# Nanobody design against an Enterococcus YopX protein domain-containing protein

Target sequence: MKNKKVKIEIIKDVYWEDWGTMRKVFKKGWIGWVDAHYEGDNLESVSGESPIFKGVSDVIWDDCYKVLGN

Starting nanobody, numbered sequentially along the chain: QVQLVESGGGLVQAGGSLRLSCAASGRTFGIFKIGWFRQAPGKEREFVAAIYLRGGRTYYADSVKGRFTISRDNAKNTVYLQMNSLKPEDTAVYYCAASEDIYGSYDVEAYDYWGQGTQVTVSS

Predicted complex (target, then binder):
């Protein structure tokens, strides 16, 4: 499977659970490159490391970003 | 860095119950999943159970399904393995392990941090 990067803009704050506490891990307006996961030619999900919490990565909710380019 | 400390091992009669604890410390927000493994003398270390820390999804080896339950206490940064209906075949050193890899398998190679282990002995 080819690993690909895509450039995204965060359009809604992203929160992930930290042992029961919800942490803001991306702020609206952040632009950067993240890992893209495809099924065939379709982008199924993106994942990346939080710019706020180093070493913390997960899938970014679909409604929280838009793709700017490859 | 993540440190893991197991506790709760001991000697128990067949049919009995035991609860193991795995206390996590350090950069615990980076942990994606915690798993339990066990190793009997002369055997390879084998997967027992895992819990994903975002969402709480759980997975079990077939040999323990219905008898063992993995759970967590968020306030204590601790994961538990409740072991019921214990059999002599469950005798092993039990290890907890943590992975930061969101795409890793539940095999031994997918885990980055390991505890030192706790002995469980199930007598007839």
């Amino acid at each position: 499977m080819k690993n690909k990067k895509v450039k995204i803009e965060i359009i809604k704050d992203v929160y992930w659970e930290d042992w029961g506490t919800m942490r803001k891990v991306f702020k609206k307006g952040w632009i950067g490159w993240v890992d893209a996961h495809y099924e065939g030619d379709n982008l199924e999900s993106v994942s990346g490391e939080s710019p706020i919490f180093k070493g913390v990565s997960d899938v970014i909710w679909d409604d929280c970003y838009k793709v700017l380019g490859n | 860095q993540v440190q893991l400390v197991e506790s709760g091992g001991g000697l128990v009669q067949a049919g009995g119950s035991l609860r193991l604890s795995c206390a996590a410390s350090g950069r615990t927000f980076g942990i994606f999943k915690i798993g339990w493994f066990r190793q009997a003398p002369g055997k390879e270390r084998e997967f027992v159970a895992a819990i994903y820390l975002r969402g709480g999804r759980t997975y079990y080896a077939d040999s323990v399904k219905g008898r063992f339950t993995i759970s967590r206490d968020n306030a204590k940064n601790t994961v538990y393995l409740q072991m019921n209906s214990l059999k002599p075949e469950d005798t092993a050193v039990y290890y907890c392990a943590a992975s930061e890899d969101i795409y890793g398998s539940y095999d031994v190679e997918a885990y980055d941090y390991w505890g030192q282990g706790t002995q469980v002995t199930v007598s007839s």

All structures and binding outcomes here are computed predictions, not measurements.

## CDR1 and its neighbouring loops

The first variant combined R27Y and T28I in CDR1. R27 had hydrogen-bonded to the backbone of target K54, while T28 lay against target W19 and bonded to it through its own backbone. Relative to the starting baseline, the pair was predicted to be highly detrimental to binding. No reliable pose emerged, and either swap could have been responsible.

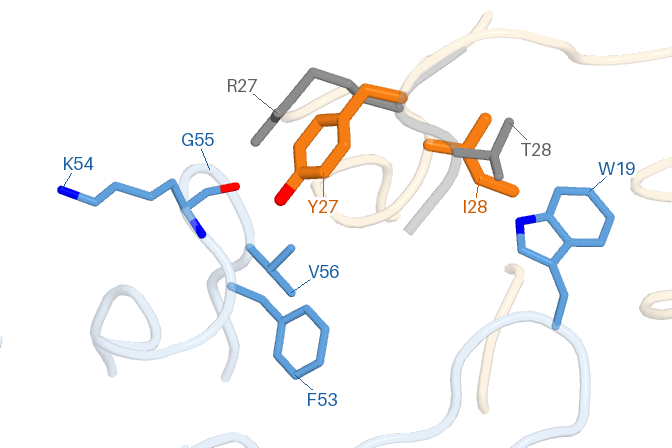
R27Y and T28I overlaid on the baseline pose near target W19 and K54, with old side chains gray, new ones orange and target residues blue. In every panel, a dashed line is a polar contact in that particular model; some don't hold up in repeat predictions, and the text doesn't count them.

F29S, R54K and I102H changed all three CDRs. F29 had nestled among target D18, R23, V25, F53 and V56, and I102 against target D58. R54, in CDR2, had rested on target W16, E17 and D58, salt-bridging D58 and hydrogen-bonding to the S57 backbone. In silico, affinity fell sharply. The complex could not be modelled with confidence, although lysine kept the charge. Losing the buried phenyl ring or arginine's reach could each have contributed.

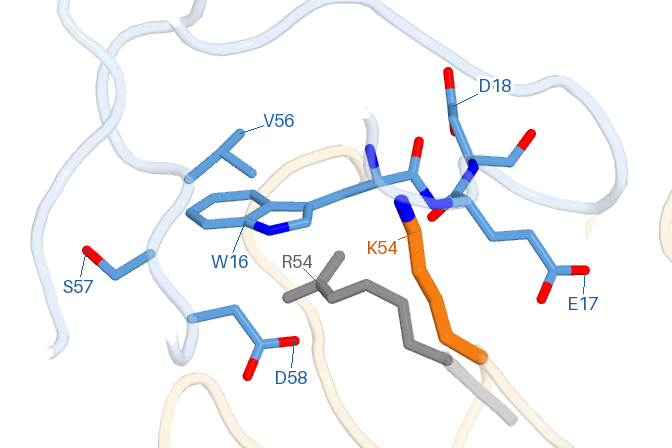
R54K overlaid on the baseline pose near target W16, E17 and D58.

G30I came with Y106D. G30 in CDR1 had only grazed target G55 and V56, and Y106 in CDR3 had no lasting contact. This binder was predicted to outbind the baseline and replaced it. I30 settled against target G55, plausibly filling space that glycine left empty. D106 stayed out of contact, but its contribution could not be separated.

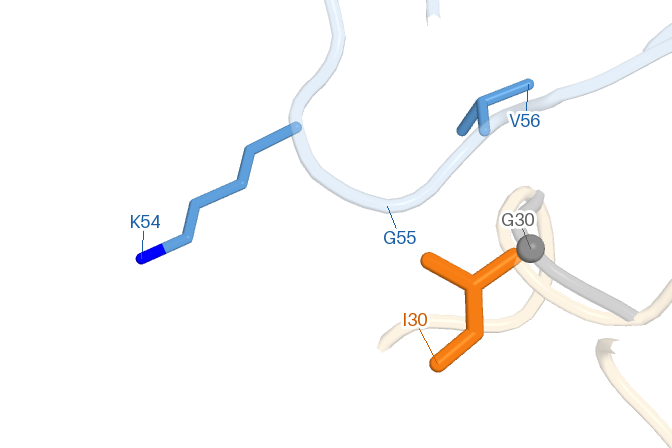
G30I beside target K54, G55 and V56.

## CDR3 and the approach to target H37 and W19

D101S altered a CDR3 residue with no consistent target contact. Following the swap, the binder was expected to bind much less tightly. S101 made no contact either, but neighbouring I102 came away from target D58, while framework N74 gained a hydrogen bond to target E17. The aspartate may have helped hold CDR3 in shape.

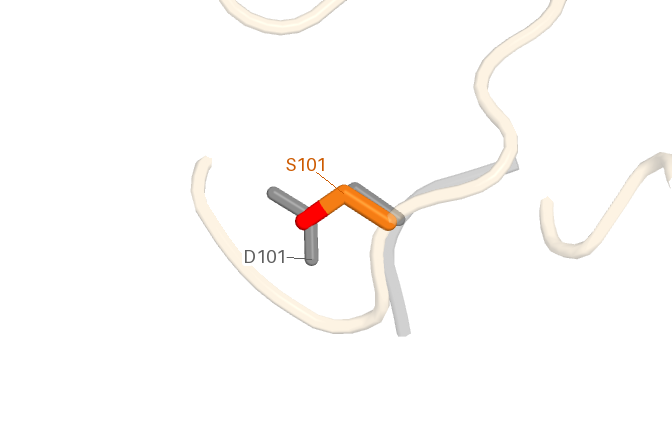
D101S, with no target residue close enough to draw.

Y103S shortened a CDR3 residue that had leaned on target H37 and hydrogen-bonded to both H37 and S47. The prediction classed it as affinity-reducing. Serine made no lasting contact, probably because its hydroxyl could not reach as far without the ring.

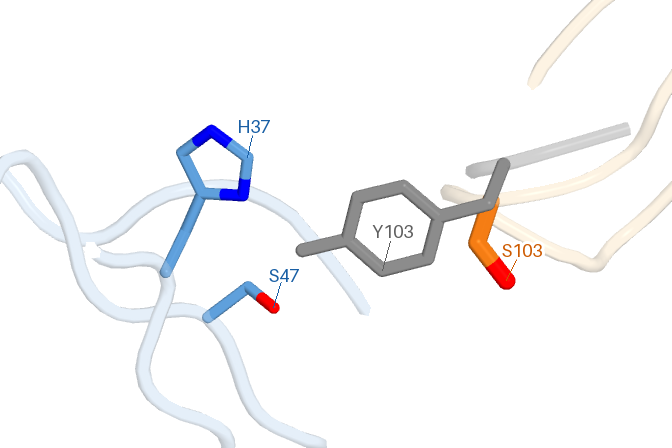
Y103S near target H37 and S47.

L53K, S105Y and E109S were tested together. L53 in CDR2 had packed against target W19, whereas the two CDR3 residues had no regular contact. The set was likely, relative to the baseline, to harm binding severely. No dependable pose was found. A charged lysine may suit the tryptophan surface less than leucine does, though the CDR3 swaps could also have mattered.

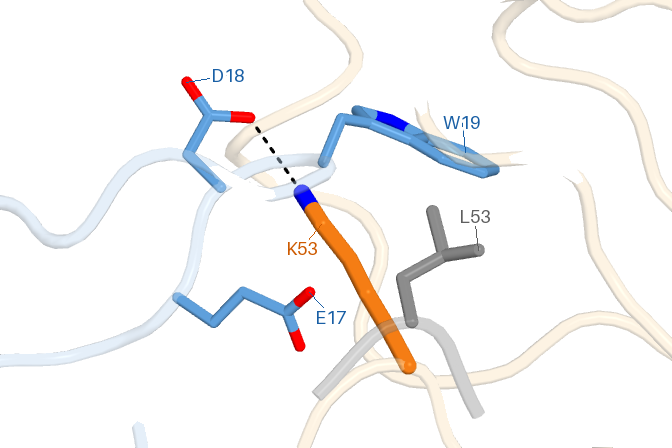
L53K near target E17, D18 and W19.

## Around target G55 and D58

E100Q neutralized a CDR3 residue that had just brushed target G55. In silico it raised affinity, and the variant became the baseline. Q100 brushed the same residue, so contacts did not explain the gain. Removing a negative charge near a surface bearing acidic groups such as target D58 may have helped.

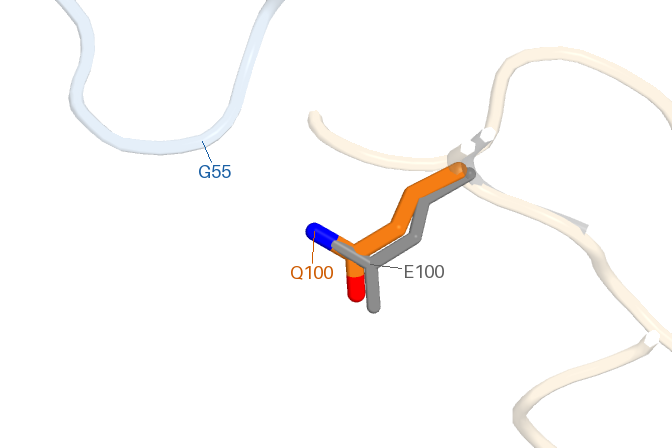
E100Q near target G55.

I30G, I31L and F32H rewrote the middle of CDR1. I30 had rested on target G55 and F32 on target D58, with I31 making no persistent contact. This binder was predicted to underperform the baseline. G30 barely reached the target, L31 stayed clear, and H32 kept the D58 contact while bonding to the target S57 backbone. Binder R27, T28 and R54 lost their original backbone-mediated hydrogen bonds, although T28 and R54 formed others and F29 reached target W16. The loop apparently reseated less favorably.

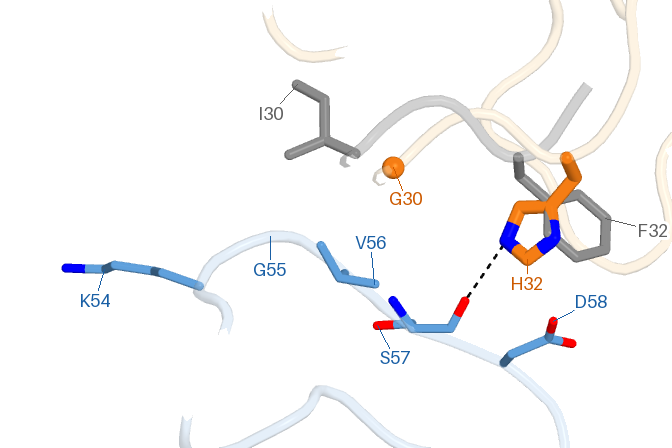
I30G and F32H near target G55, V56, S57 and D58.

R54H replaced only the CDR2 arginine that spanned target W16, E17, S57 and D58. After this swap, binding was expected to be far weaker. The pose became uncertain. Histidine is shorter and mostly uncharged, so it probably could not sustain the salt bridge.

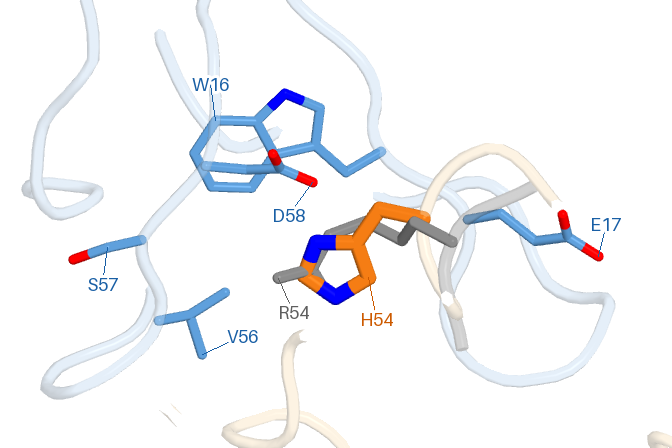
R54H near target W16, E17, S57 and D58.

R27M and F29L changed the CDR1 residues that had bonded to the target K54 backbone and filled the patch around target V25, F53 and V56. The pair was computed to be strongly affinity-reducing, with no trustworthy pose. Methionine lacks arginine's hydrogen-bond donors and leucine offers less surface than phenylalanine, so either could have hurt.

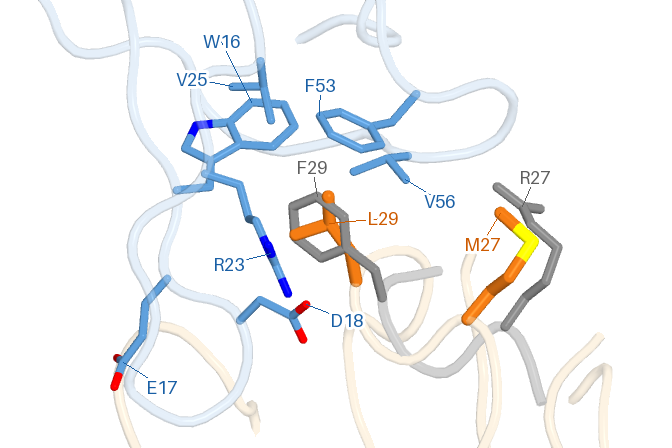
R27M and F29L with target D18, R23, V25, F53 and V56.

I30G was paired with S105V, removing the side chain that lay on target G55 and changing a CDR3 serine without stable contact. Compared with the baseline, this was likely to be very damaging to binding. The model gave no convincing pose. Lost packing at position 30 could have contributed, as could a branched valine disturbing CDR3.

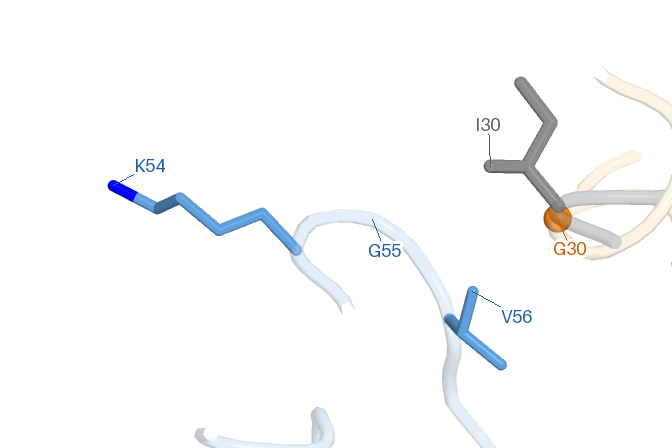
I30G beside target K54, G55 and V56.

I102S replaced the CDR3 isoleucine, which in this baseline sat against target S57 and D58. Computed affinity dropped steeply. Serine lost those contacts, and the backbone of binder G55 no longer bonded to target E17. Isoleucine's bulk probably helped seat this side of the interface.

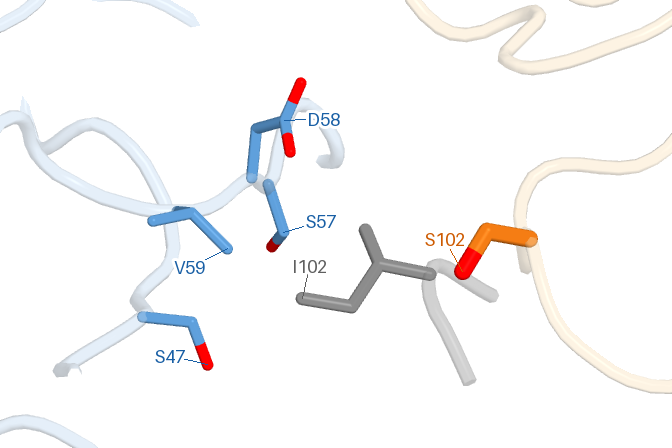
I102S near target S47, S57, D58 and V59.

R54Y put an aromatic ring in place of the arginine that lay on target W16 and E17 and paired with D58. The resulting binder was predicted to fall far short of the baseline. It had no well-defined pose, suggesting that a ring and hydroxyl could not substitute for a flexible, positively charged side chain.

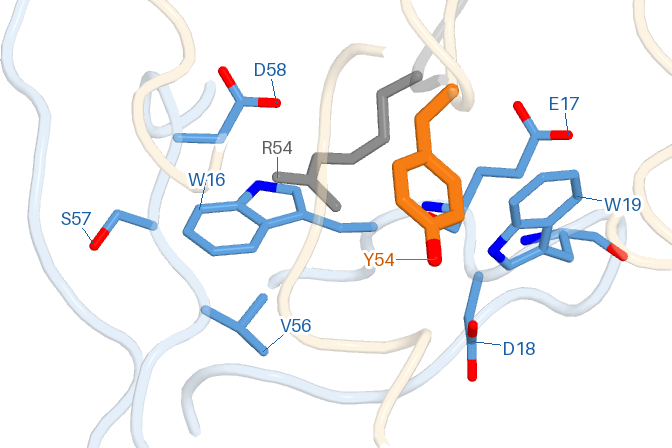
R54Y overlaid on the baseline pose near target W16, E17, S57 and D58.

I30T, F32H and Q100L were combined. I30 had packed against target G55, F32 against target D58, and Q100 had skimmed target G55. With these swaps the binder was expected to bind more tightly, and all three entered the baseline. T30 kept its contact, H32 only grazed D58, and L100 had no steady partner. Contacts did not account for the gain, and no single swap could be credited.

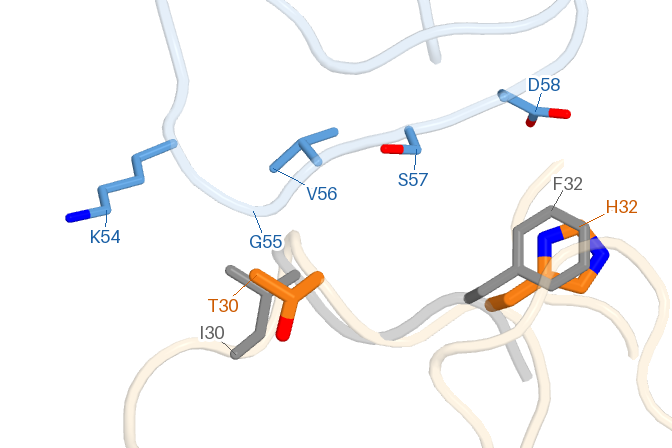
I30T and F32H near target G55, V56, S57 and D58.

## CDR2, CDR1 and the target W16 to W19 stretch

R54L substituted a hydrocarbon for the arginine that had bonded to target S57 and D58 and lain against W16 and E17. It was predicted to be heavily affinity-reducing. Leucine packed on target W16, D58 and W61, but the salt bridge and S57 bond vanished. Binder G55 lost its bond to target E17, while binder N74 gained one. Nonpolar packing apparently could not replace the polar interactions.

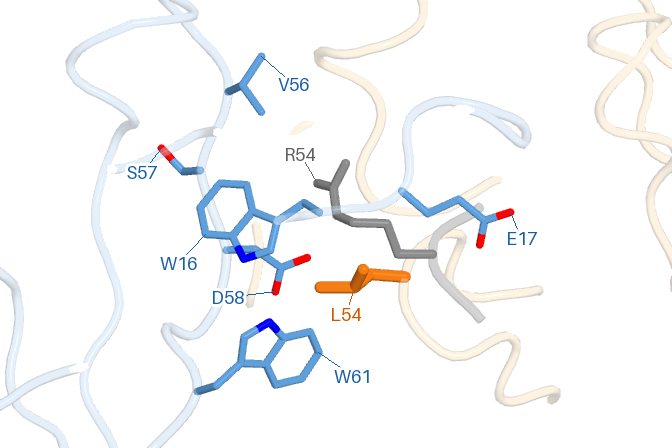
R54L among target W16, E17, S57, D58 and W61.

T30V and L53F changed the binder residues resting on target G55 and W19, respectively. Against the baseline, the pair was likely to impair binding greatly. V30 barely reached target G55 and V56. The new phenylalanine still met W19, but binder I34 lost it, and binder R54 lost its E17 packing and S57 bond. New contacts from framework R72 and N74 evidently did not compensate. The larger ring may have shifted the fit, although the valine's effect was not isolated.

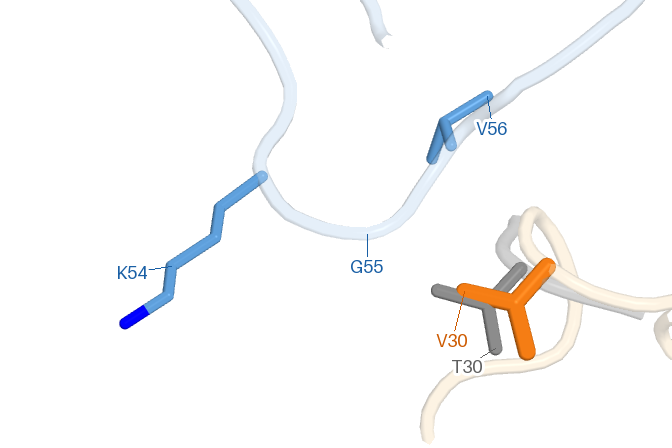
T30V beside target K54, G55 and V56.

R27Q and R54M removed the arginines that had bonded to the target K54 backbone and to target S57 and D58. In silico, affinity was much lower. Q27 lost contact, and M54 packed on target W16, D58 and W61 without a salt bridge. Binder F29 and H32 gained contacts, while binder G55 lost its bond to target E17. The resemblance to R54L suggested that the missing arginine at 54 was at least partly responsible.

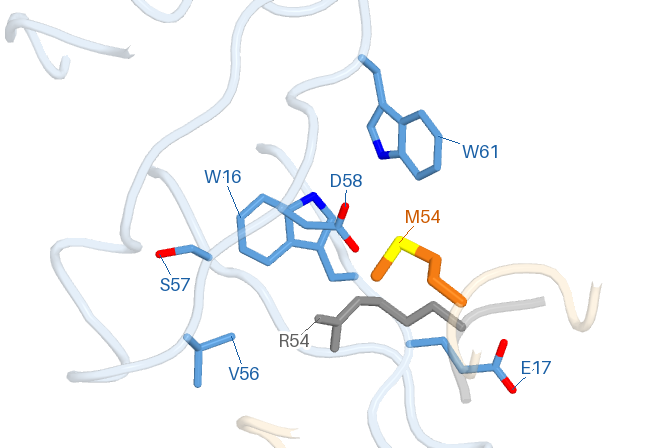
R54M among target W16, E17, S57, D58 and W61.

T30G and H32N shrank the CDR1 residues that had rested on target G55 and grazed target D58. This binder was predicted to trail the baseline. Both new residues touched the target only lightly. Binder F29 reached target W16, but binder R27 and G55 lost their bonds to target K54 and E17. As in the earlier posed variant that restored glycine at 30, CDR1 may have loosened.

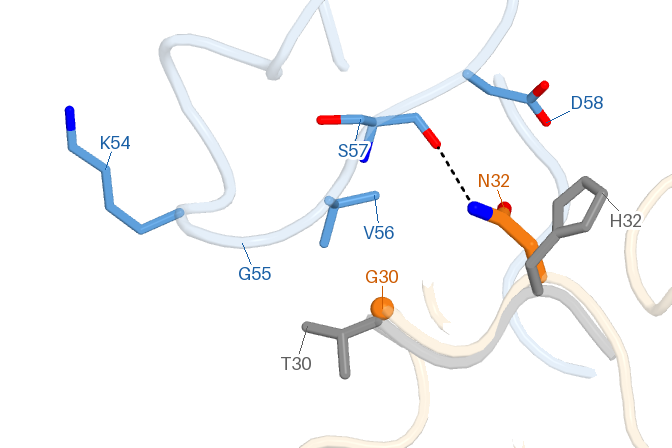
T30G and H32N near target G55, V56, S57 and D58.

R54S and I102Y changed the salt-bridging CDR2 arginine and the CDR3 isoleucine that lay on target S57 and D58. Following these swaps, much weaker binding was expected. S54 scarcely reached target E17 and D58, while Y102 packed on target D58 and V59. Losing the arginine was the likeliest cause, leaving the tyrosine's own effect unknown.

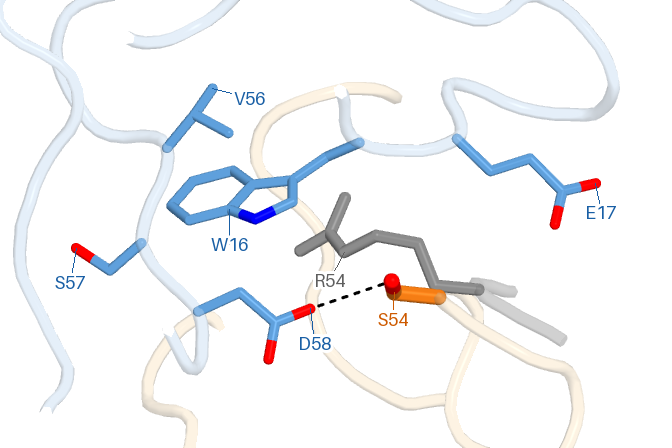
R54S near target W16, E17, S57 and D58.

## What the predictions favor

The best design was the variant with I30T, F32H and Q100L. It differed from the start by G30T, F32H, E100L and Y106D, had a confidently modelled interface, and was predicted to bind far better.

Final sequence: QVQLVESGGGLVQAGGSLRLSCAASGRTFTIHKIGWFRQAPGKEREFVAAIYLRGGRTYYADSVKGRFTISRDNAKNTVYLQMNSLKPEDTAVYYCAASLDIYGSDDVEAYDYWGQGTQVTVSS

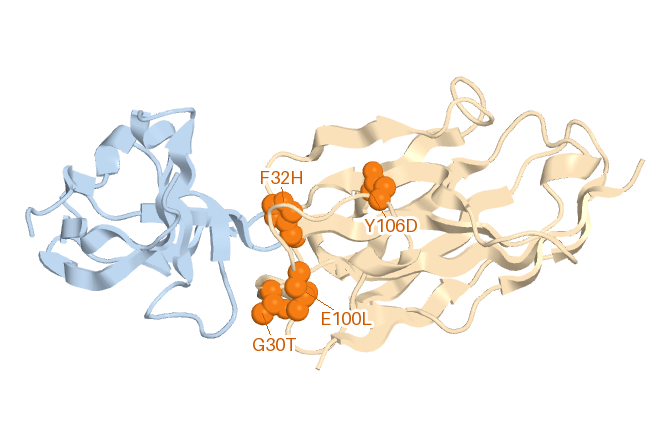
The final complex, with the target pale blue, the binder pale orange and side chains that differ from the start as orange spheres.

The predictions most clearly favored arginine at binder position 54, lying on target W16 and E17, bonding to the S57 backbone and pairing with D58. Every variant lacking it fared much worse. In CDR3, they favored isoleucine's bulk at 102 against target S57 and D58, tyrosine's reach at 103 toward target H37, and aspartate at 101 despite its lack of contact. Serine was disfavored at all three.

Target W19 was surrounded by binder T28, I34, L53 and framework N74, N77 and V79, with framework R72 salt-bridging target E17 nearby. Binder F29 filled the patch at target V25, F53 and V56, and R27 bonded to the target K54 backbone. Variants that changed 27, 28, 29 or 53 all had much lower predicted affinity, though always with multiple swaps, so keeping the original side chains was the safer choice.

The predicted gains came at the margins, with an uncharged residue at binder position 100 and, less certainly, threonine or isoleucine at 30 against target G55. Variants returning 30 to glycine consistently fared worse, as did those that gained packing while giving up the salt bridge to target D58.